The binder in this run covered a patch of the ribosomal silencing factor RsfS, from Chloroflexota, where several β-strands lie between exposed loops and a helical stretch. The patch mixes aromatic and aliphatic side chains with acidic ones. The binder was a 126-residue nanobody, numbered here sequentially along its chain rather than by an antibody scheme. All structures and effects on binding were computed, not measured.

Target sequence: MQNSTTFARHLVELVADKQAEDIVLLELAKVSVLADYFIMATANSERQIKAITDYAQAESAKDDRKALHVEGDTNSGWVLLDYGDVVLHVMSPTQRAYYRLEDLWRQAPMLLKIQ

Starting nanobody: QVQLVESGGGPVEAGGSLRLSCAASGRSIGKYAFAWFRQAPGKEREFLSVLSWSSGRTSIADSVKGRFTMSRDPAKITVYLQMNGLKPEDTAVYYCAAVLLVLGPNSREASSYDDWGQGTQVTVSS

Modelled complex:
Amino acid sequence: MQNSTTFARHLVELVADKQAEDIVLLELAKVSVLADYFIMATANSERQIKAITDYAQAESAKDDRKALHVEGDTNSGWVLLDYGDVVLHVMSPTQRAYYRLEDLWRQAPMLLKIQ
Amino acid sequence: QVQLVESGGGPVEAGGSLRLSCAASGRSIGKYAFAWFRQAPGKEREFLSVLSWSSGRTSIADSVKGRFTMSRDPAKITVYLQMNGLKPEDTAVYYCAAVLLVLGPNSREASSYDDWGQGTQVTVSS
């Protein structure tokens, strides 16, 4: 099983492969006990949200990483994949802008930002 | 938003145990963190524990570690606070609170929580 950092970076690659935009990887270790990493990614349609989340689940399962919980549906504009140590958020542009997550988590190191 | 209803409080003798329940309802429960706080008369609310619904991952305040544990039951959409070895100092109103996981960077602070229950009274006699 990959350690949490390697897995989080791999999830970033997977969502980028499906053309997610505005991908951010945050290290939460010093600001939250509820996860080690957040990944936030923007998808521009319900179809793309589904494609990204299905692909991430299928590929992560090959690494012996199955999501503990999946929350939300594609028509809500926000699907959460919770692996325990790493939480992936795939959001519509509207949901991404509404929550302003980078501002809320500004104390957390941003390890990666793509496009 | 989430609606929260606490229950299970009441009088208990020192050394005794209680289990508090917080029934949750609303959309997308799995996106929320849930917490227990307490407030004794004349004091500020004190953080006790927090739980991520989706992972079940928890953290507990040092002041009650070893005596209190937090858990959840997905079938009943309920979080619990198991309190053992109760002391008169544990007398307080106990509150359940919730916030979206992505919005709670300071999960130990009461001001980080958007949804609150009405509270349930715990009274520990000596």

At the outset, CDR1 lay against the target's E71 and W78, and CDR2 reached the target's V33–D36 loop and D82. CDR3 stretched from the target's L34, across the strands, to its Y99–W105 region. Each round edited the best design so far, called the parent.

Round 1 introduced S59W into CDR2, and predicted binding improved. The serine had rested against the target's V33, and the tryptophan kept the same partner. A broad ring probably covers that nonpolar side chain better than a small hydroxyl group can. The edit was carried forward.

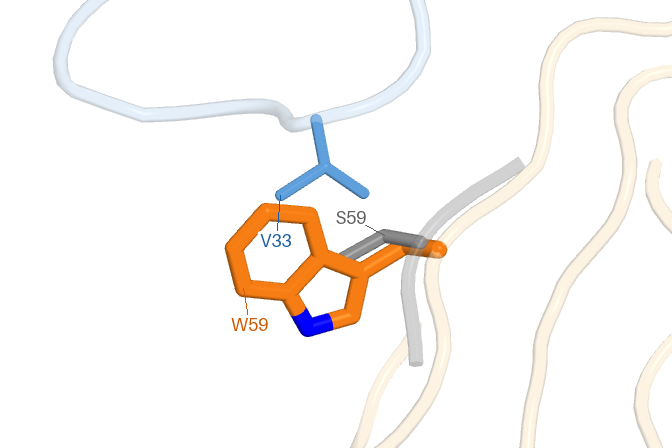
S59W beside the target's V33, with the old side chain in gray, the new one in orange and target residues in blue. Each close-up shows one of several predicted models, with close polar atoms joined by dashes; some don't hold up in repeat predictions, and the text doesn't count them.

Round 2 combined S52V in CDR2 with V102T, G104A and P105A in CDR3, and computed binding rose above the parent's. Binder V52 stayed on the target's L34, a natural partner for valine. T102 kept its packing on the target's W78 and L101 and its backbone hydrogen bond to W105, but left H89. Binder A104 grazed the target's L34 and W105, A105 lay on the target's L104 and W105 as the proline had, and binder S107 gained contact with L34. All four edits were kept, though none could be credited individually.

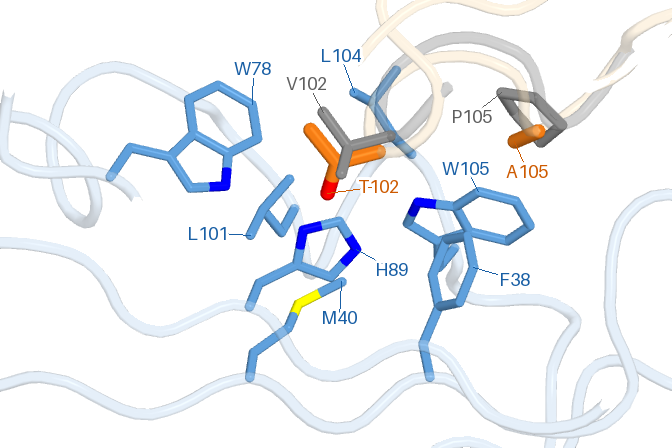
V102T and P105A among the target's W78, H89, L101, L104 and W105.

Round 3 made G30V in CDR1, S55R in CDR2, and A104I and A105G in CDR3; predicted binding fell sharply. The variant could not be placed on the target with confidence. In the parent, binder G30 and A104 had only brushed the target, S55 had hydrogen-bonded through its backbone to the target's D82, and A105 had met the helical region. Larger side chains may have crowded the interface, but no single cause could be identified. The parent stayed.

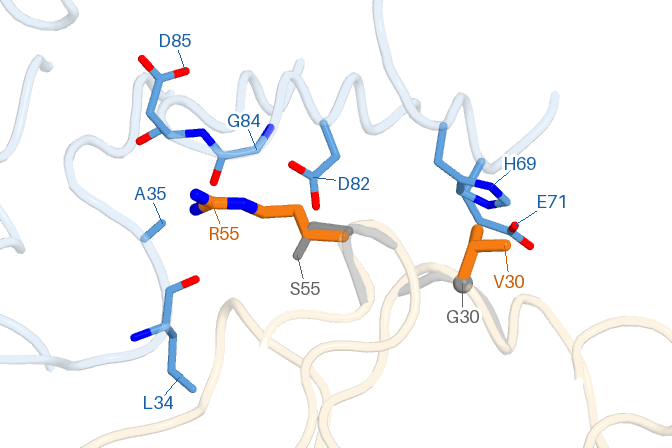
S55R and G30V, laid onto the parent's pose, near the target's H69, E71, D82 and G84.

In round 4, the modelled affinity of the CDR3 variant S107T declined relative to the parent. Threonine touched the target's L34 just as serine had. Elsewhere, binder S28 gained contact with the target's E71 and R57 gained a hydrogen bond to the backbone of G84. These contacts did not explain the decline, and the edit was dropped.

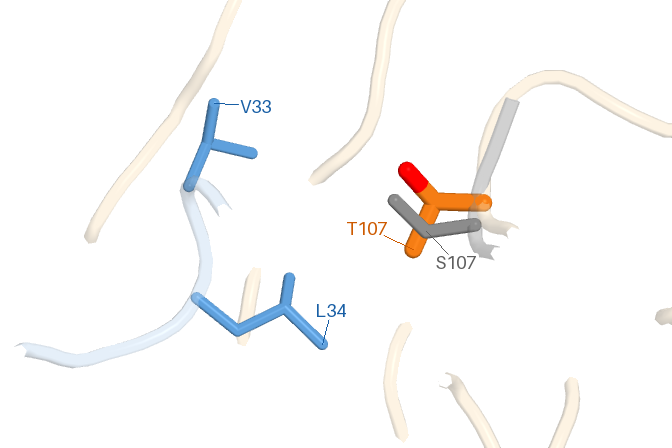
S107T beside the target's V33 and L34.

With S54T in CDR2 and L101I in CDR3, round 5 gave a much weaker predicted hold. T54 preserved the serine's contacts with the target's H69 and D82. Binder L101 had nestled among the target's L34, F38 and V87, whereas isoleucine reached only L80. Binder V50 and S107 also lost L34, although T102 gained H89. Isoleucine branches closer to the backbone than leucine and may have fitted this hydrophobic cluster poorly, but it was not tested alone. Neither edit was kept.

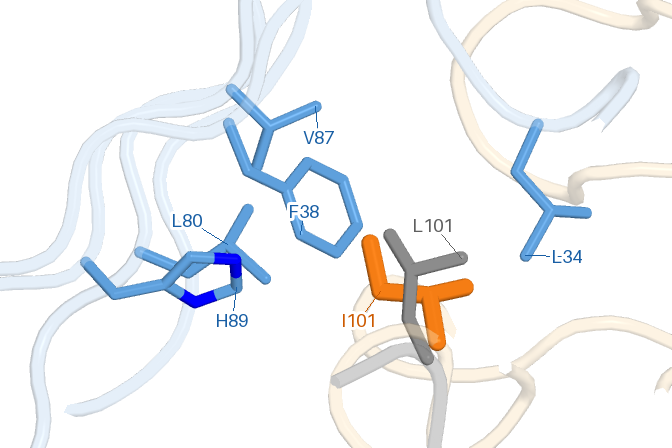
L101I among the target's L34, F38, L80, V87 and H89.

Round 6 brought together K31M in CDR1, S55R in CDR2, and L101I and T102V in CDR3, a variant expected to bind far less avidly than the parent. No reliable pose emerged. Binder K31 had lain along the target's E71, W78 and L80 and hydrogen-bonded to the W78 backbone, a bond methionine's side chain cannot supply. T102V restored the starting residue, while S55R and L101I had each appeared in an earlier setback. The set was discarded.

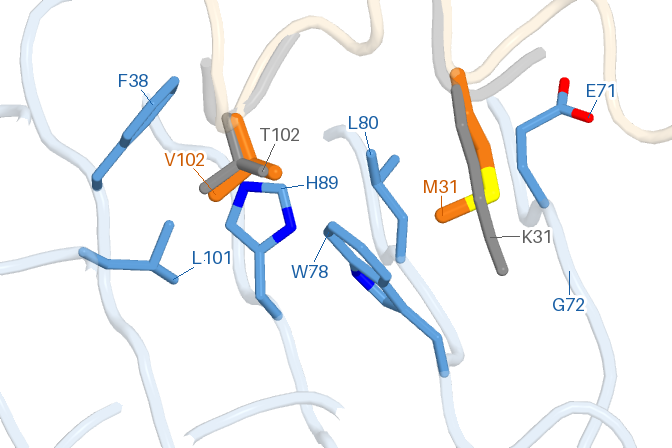
T102V and K31M near the target's E71, W78, L80 and H89.

Round 7 paired S55F in CDR2 with L100G in CDR3, and predicted binding weakened greatly. The binding mode was again uncertain. Binder L100 had covered the target's W78 and Y99, which glycine has no side chain to do, and phenylalanine added bulk near the target's D82. Either could have mattered, and the parent was retained.

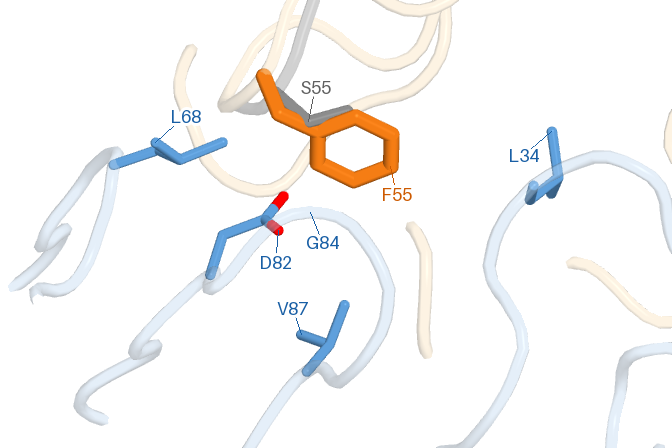
S55F, laid onto the parent's pose, near the target's L68, D82, G84 and V87.

Round 8 tried L101R and S107T in CDR3: computed binding was well below the parent's. The arginine formed a salt bridge with the target's D82 and both touched L34 and hydrogen-bonded to its backbone, but it abandoned F38 and V87. Binder T107 stayed on L34, while V50 lost it and K31 lost the target's W78. The new polar bonds probably could not repay the lost hydrophobic packing, although S107T was already unfavorable alone. Both edits were dropped.

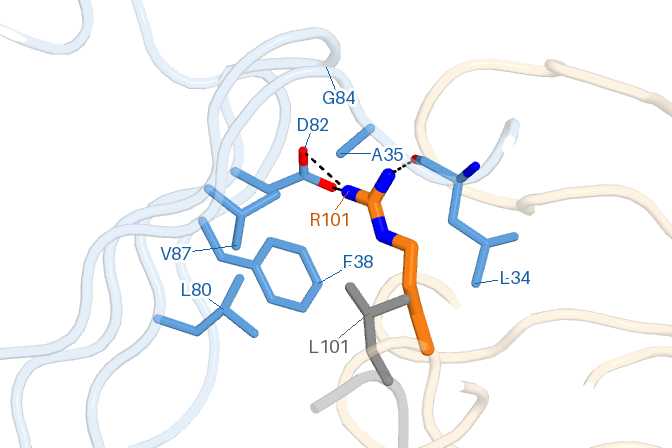
L101R among the target's L34, F38, D82 and V87.

For round 9, with S28L in CDR1, S54N and R57V in CDR2, and T102V in CDR3, predicted binding dropped steeply. The model settled on no dependable arrangement. Binder R57 had formed a salt bridge with the target's D36, hydrogen-bonded to the V33 backbone and lain across L34 and A35. Valine has neither the reach nor the charge for this, though the other edits confounded the comparison. Nothing was carried forward.

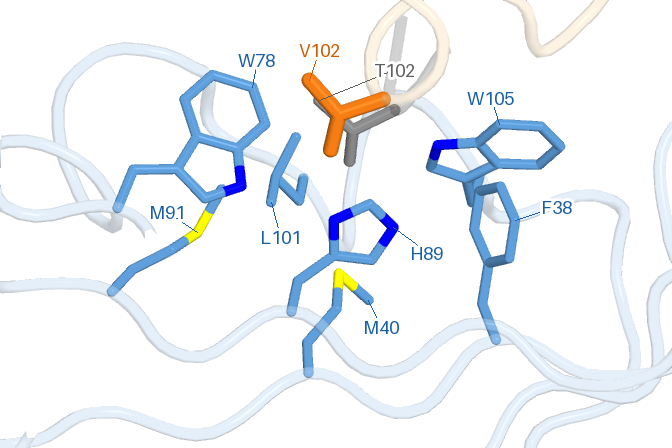
T102V among the target's F38, W78, H89, L101 and W105.

In round 10, the variant with S28R in CDR1, S54A and R57Y in CDR2, and A105M in CDR3 had far lower modelled affinity than the parent. Its placement was unresolved. Alanine removed the hydroxyl with which binder S54 could bond to the target's D82, and tyrosine removed the charge facing D36. The parent stood.

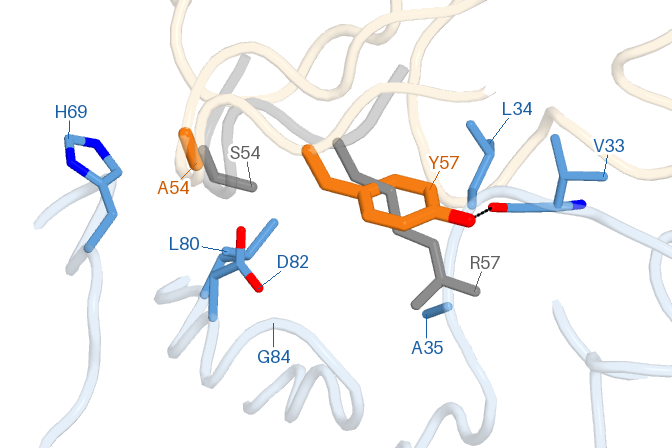
R57Y and S54A near the target's V33, L34, A35, H69 and D82.

Round 11 made R57W alone in CDR2, and the predicted hold was much weaker. This single edit was enough to leave the complex without a credible pose. Tryptophan offers plenty of packing surface but no positive charge for the target's D36, suggesting that bulk could not replace arginine's flexible, charged reach. Arginine was retained.

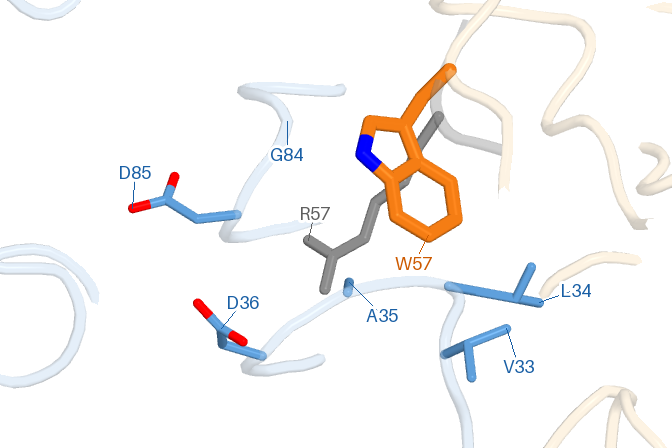
R57W beside the target's V33, L34, A35 and D36.

Round 12 tested S54N in CDR2, which was expected to bind less avidly than the parent. Asparagine kept the contacts with the target's H69 and D82, including the hydrogen bond, and added L68. Binder S28 and T102 also gained contacts. However, S55 lost its bond to the target's D82, K31 its packing on W78, and R57 its packing on L34. The longer side chain may have displaced its neighbors, and it was not kept.

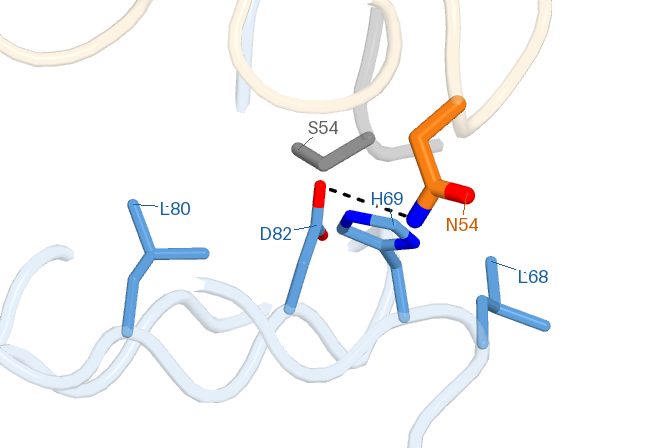
S54N beside the target's L68, H69, L80 and D82.

Round 13 introduced K31P in CDR1 and L103F in CDR3, and predicted binding improved. Proline kept only the target's E71, giving up W78 and L80. Phenylalanine retained the leucine's partners, the target's Y99 and L104, and extended to the target's W78 and L101, plausibly filling this aromatic, nonpolar site more fully. Binder T102 now touched and hydrogen-bonded to the target's H89. Binder S54 shifted its packing from H69 and D82 to L68, and S55 lost its bond to D82. Both edits entered the parent, with their separate shares unknown.

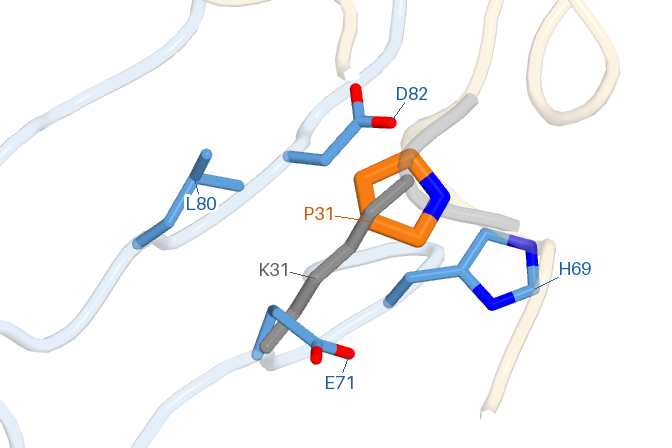
K31P, with the old binder laid onto the new pose, near the target's H69, E71, L80 and D82.

Round 14 placed L100V and A104M in CDR3, and computed binding fell far below the parent's. The shorter valine no longer reached the target's W78. Methionine pressed on the target's L34 and W105, which alanine had only skimmed, but binder L101 lost L34 and R57 lost A35. Added bulk may have pushed better contacts apart. Neither edit was kept.

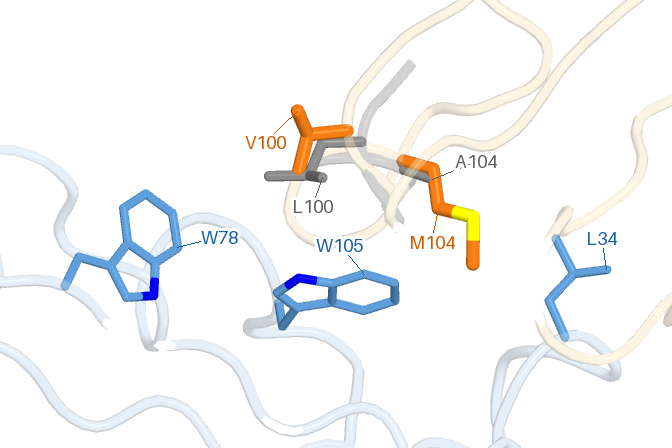
A104M and L100V near the target's L34, W78 and W105.

In round 15, S28T and A33V in CDR1 raised predicted binding. Binder T28 scarcely touched the target's E71, like the serine before it. Binder V33 came just within reach of the target's L34, where alanine had made no consistent contact. Such marginal contacts explained little, though the edits may have steadied the loop. Both were carried forward.

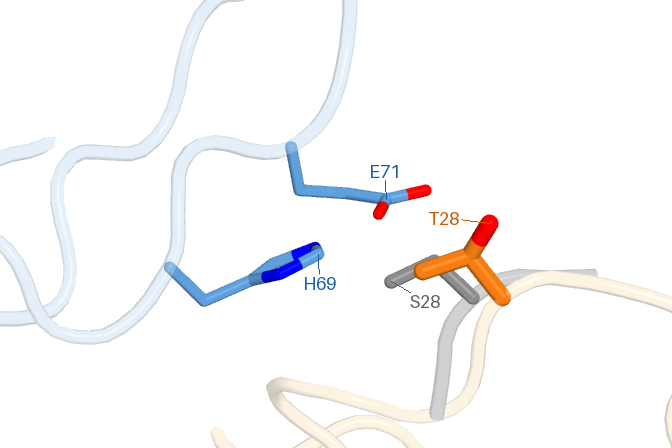
S28T near the target's H69 and E71.

Round 16 combined T28G in CDR1 with R57E in CDR2, and modelled affinity declined sharply. Position 28 still just grazed the target's E71. Glutamate kept none of the arginine's contacts with the target's V33–D36 loop, and binder V50 lost L34. A negative charge near D36 was probably unfavorable, and the result agreed with every other replacement of R57. The parent was unchanged.

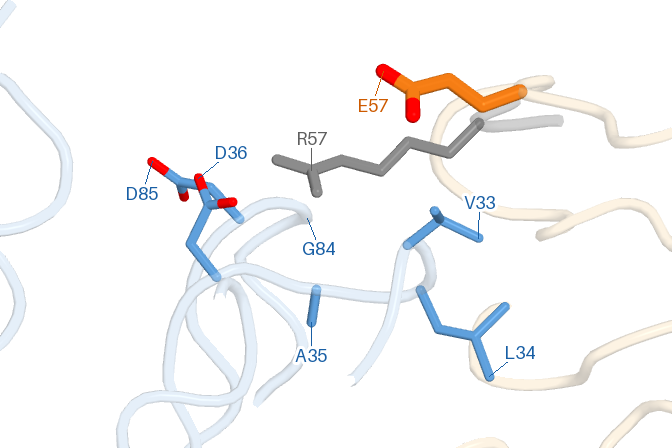
R57E near the target's V33, L34, A35 and D36.

With T28L in CDR1 and A104P in CDR3, round 17 gave a far weaker predicted hold. No trustworthy pose was found. Both original residues had made only glancing contact, so lost packing was an unlikely cause. Proline may have distorted CDR3, but its effect was not separated from the leucine's. Both were dropped.

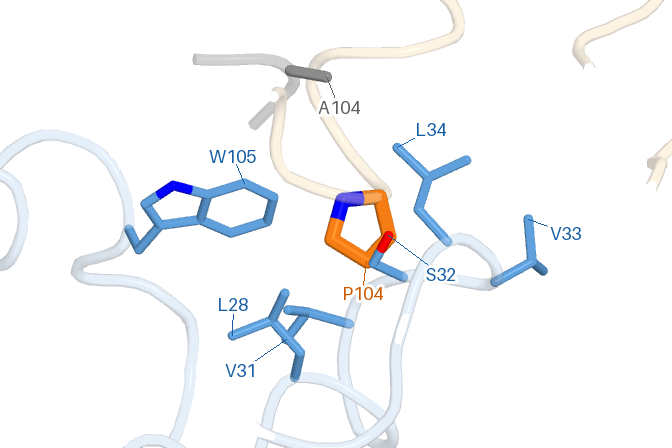
A104P, laid onto the parent's pose, near the target's V33, L34 and W105.

Round 18 made F103I in CDR3, a variant expected to bind less avidly than the parent. Isoleucine kept the target's L104 but lost its W78, Y99 and L101. Binder S54 also lost the target's L68, and R57 its packing on L34. This isolated edit suggested that the ring's reach mattered beyond hydrophobicity alone, and phenylalanine stayed.

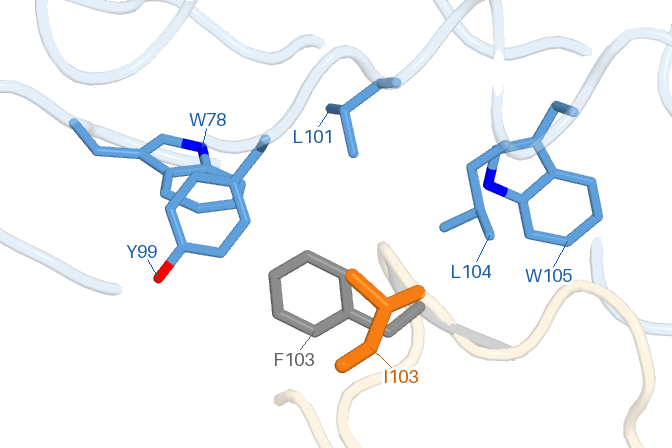
F103I among the target's W78, Y99, L101, L104 and W105.

The best design overall was the one from round 15, carrying S28T, K31P, A33V, S52V, S59W, V102T, L103F, G104A and P105A. It was predicted to bind far better than the start, with a confidently modelled interface in which the unedited binder R27 also formed a salt bridge with the target's E71.

Final nanobody: QVQLVESGGGPVEAGGSLRLSCAASGRTIGPYVFAWFRQAPGKEREFLSVLVWSSGRTWIADSVKGRFTMSRDPAKITVYLQMNGLKPEDTAVYYCAAVLLTFAANSREASSYDDWGQGTQVTVSS

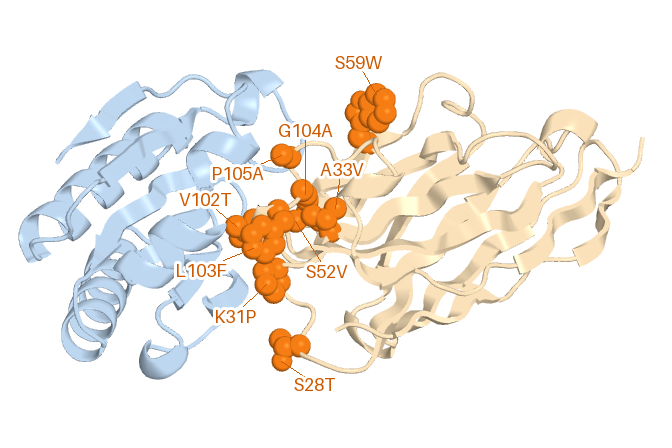
The whole final complex, with the target in pale blue, the binder in pale orange and side chains that differ from the start as orange spheres.

For this target, the predictions favor a hydrophobic center bordered by well-placed polar groups. In CDR3, they favor leucine at 100 against the target's W78, leucine at 101 against L34 and F38, and phenylalanine at 103 spanning the target's W78, Y99, L101 and L104. Threonine at 102 fits beside the target's H89, with a backbone bond to W105. In CDR2, they favor arginine at 57 for the target's D36 and neighboring backbone, tryptophan at 59 over V33, valines at 50 and 52 on L34, and a small serine at 54 bonding to D82.

Single edits argue against tryptophan at binder position 57, isoleucine at 103, asparagine at 54 and threonine at 107. Combined edits argue, less directly, against any other replacement of R57, shortening L100, changing L101, or putting large residues at 55 or anything bulkier than alanine at 104. New contacts were not enough in themselves, as several variants gained them and were still predicted to bind less well.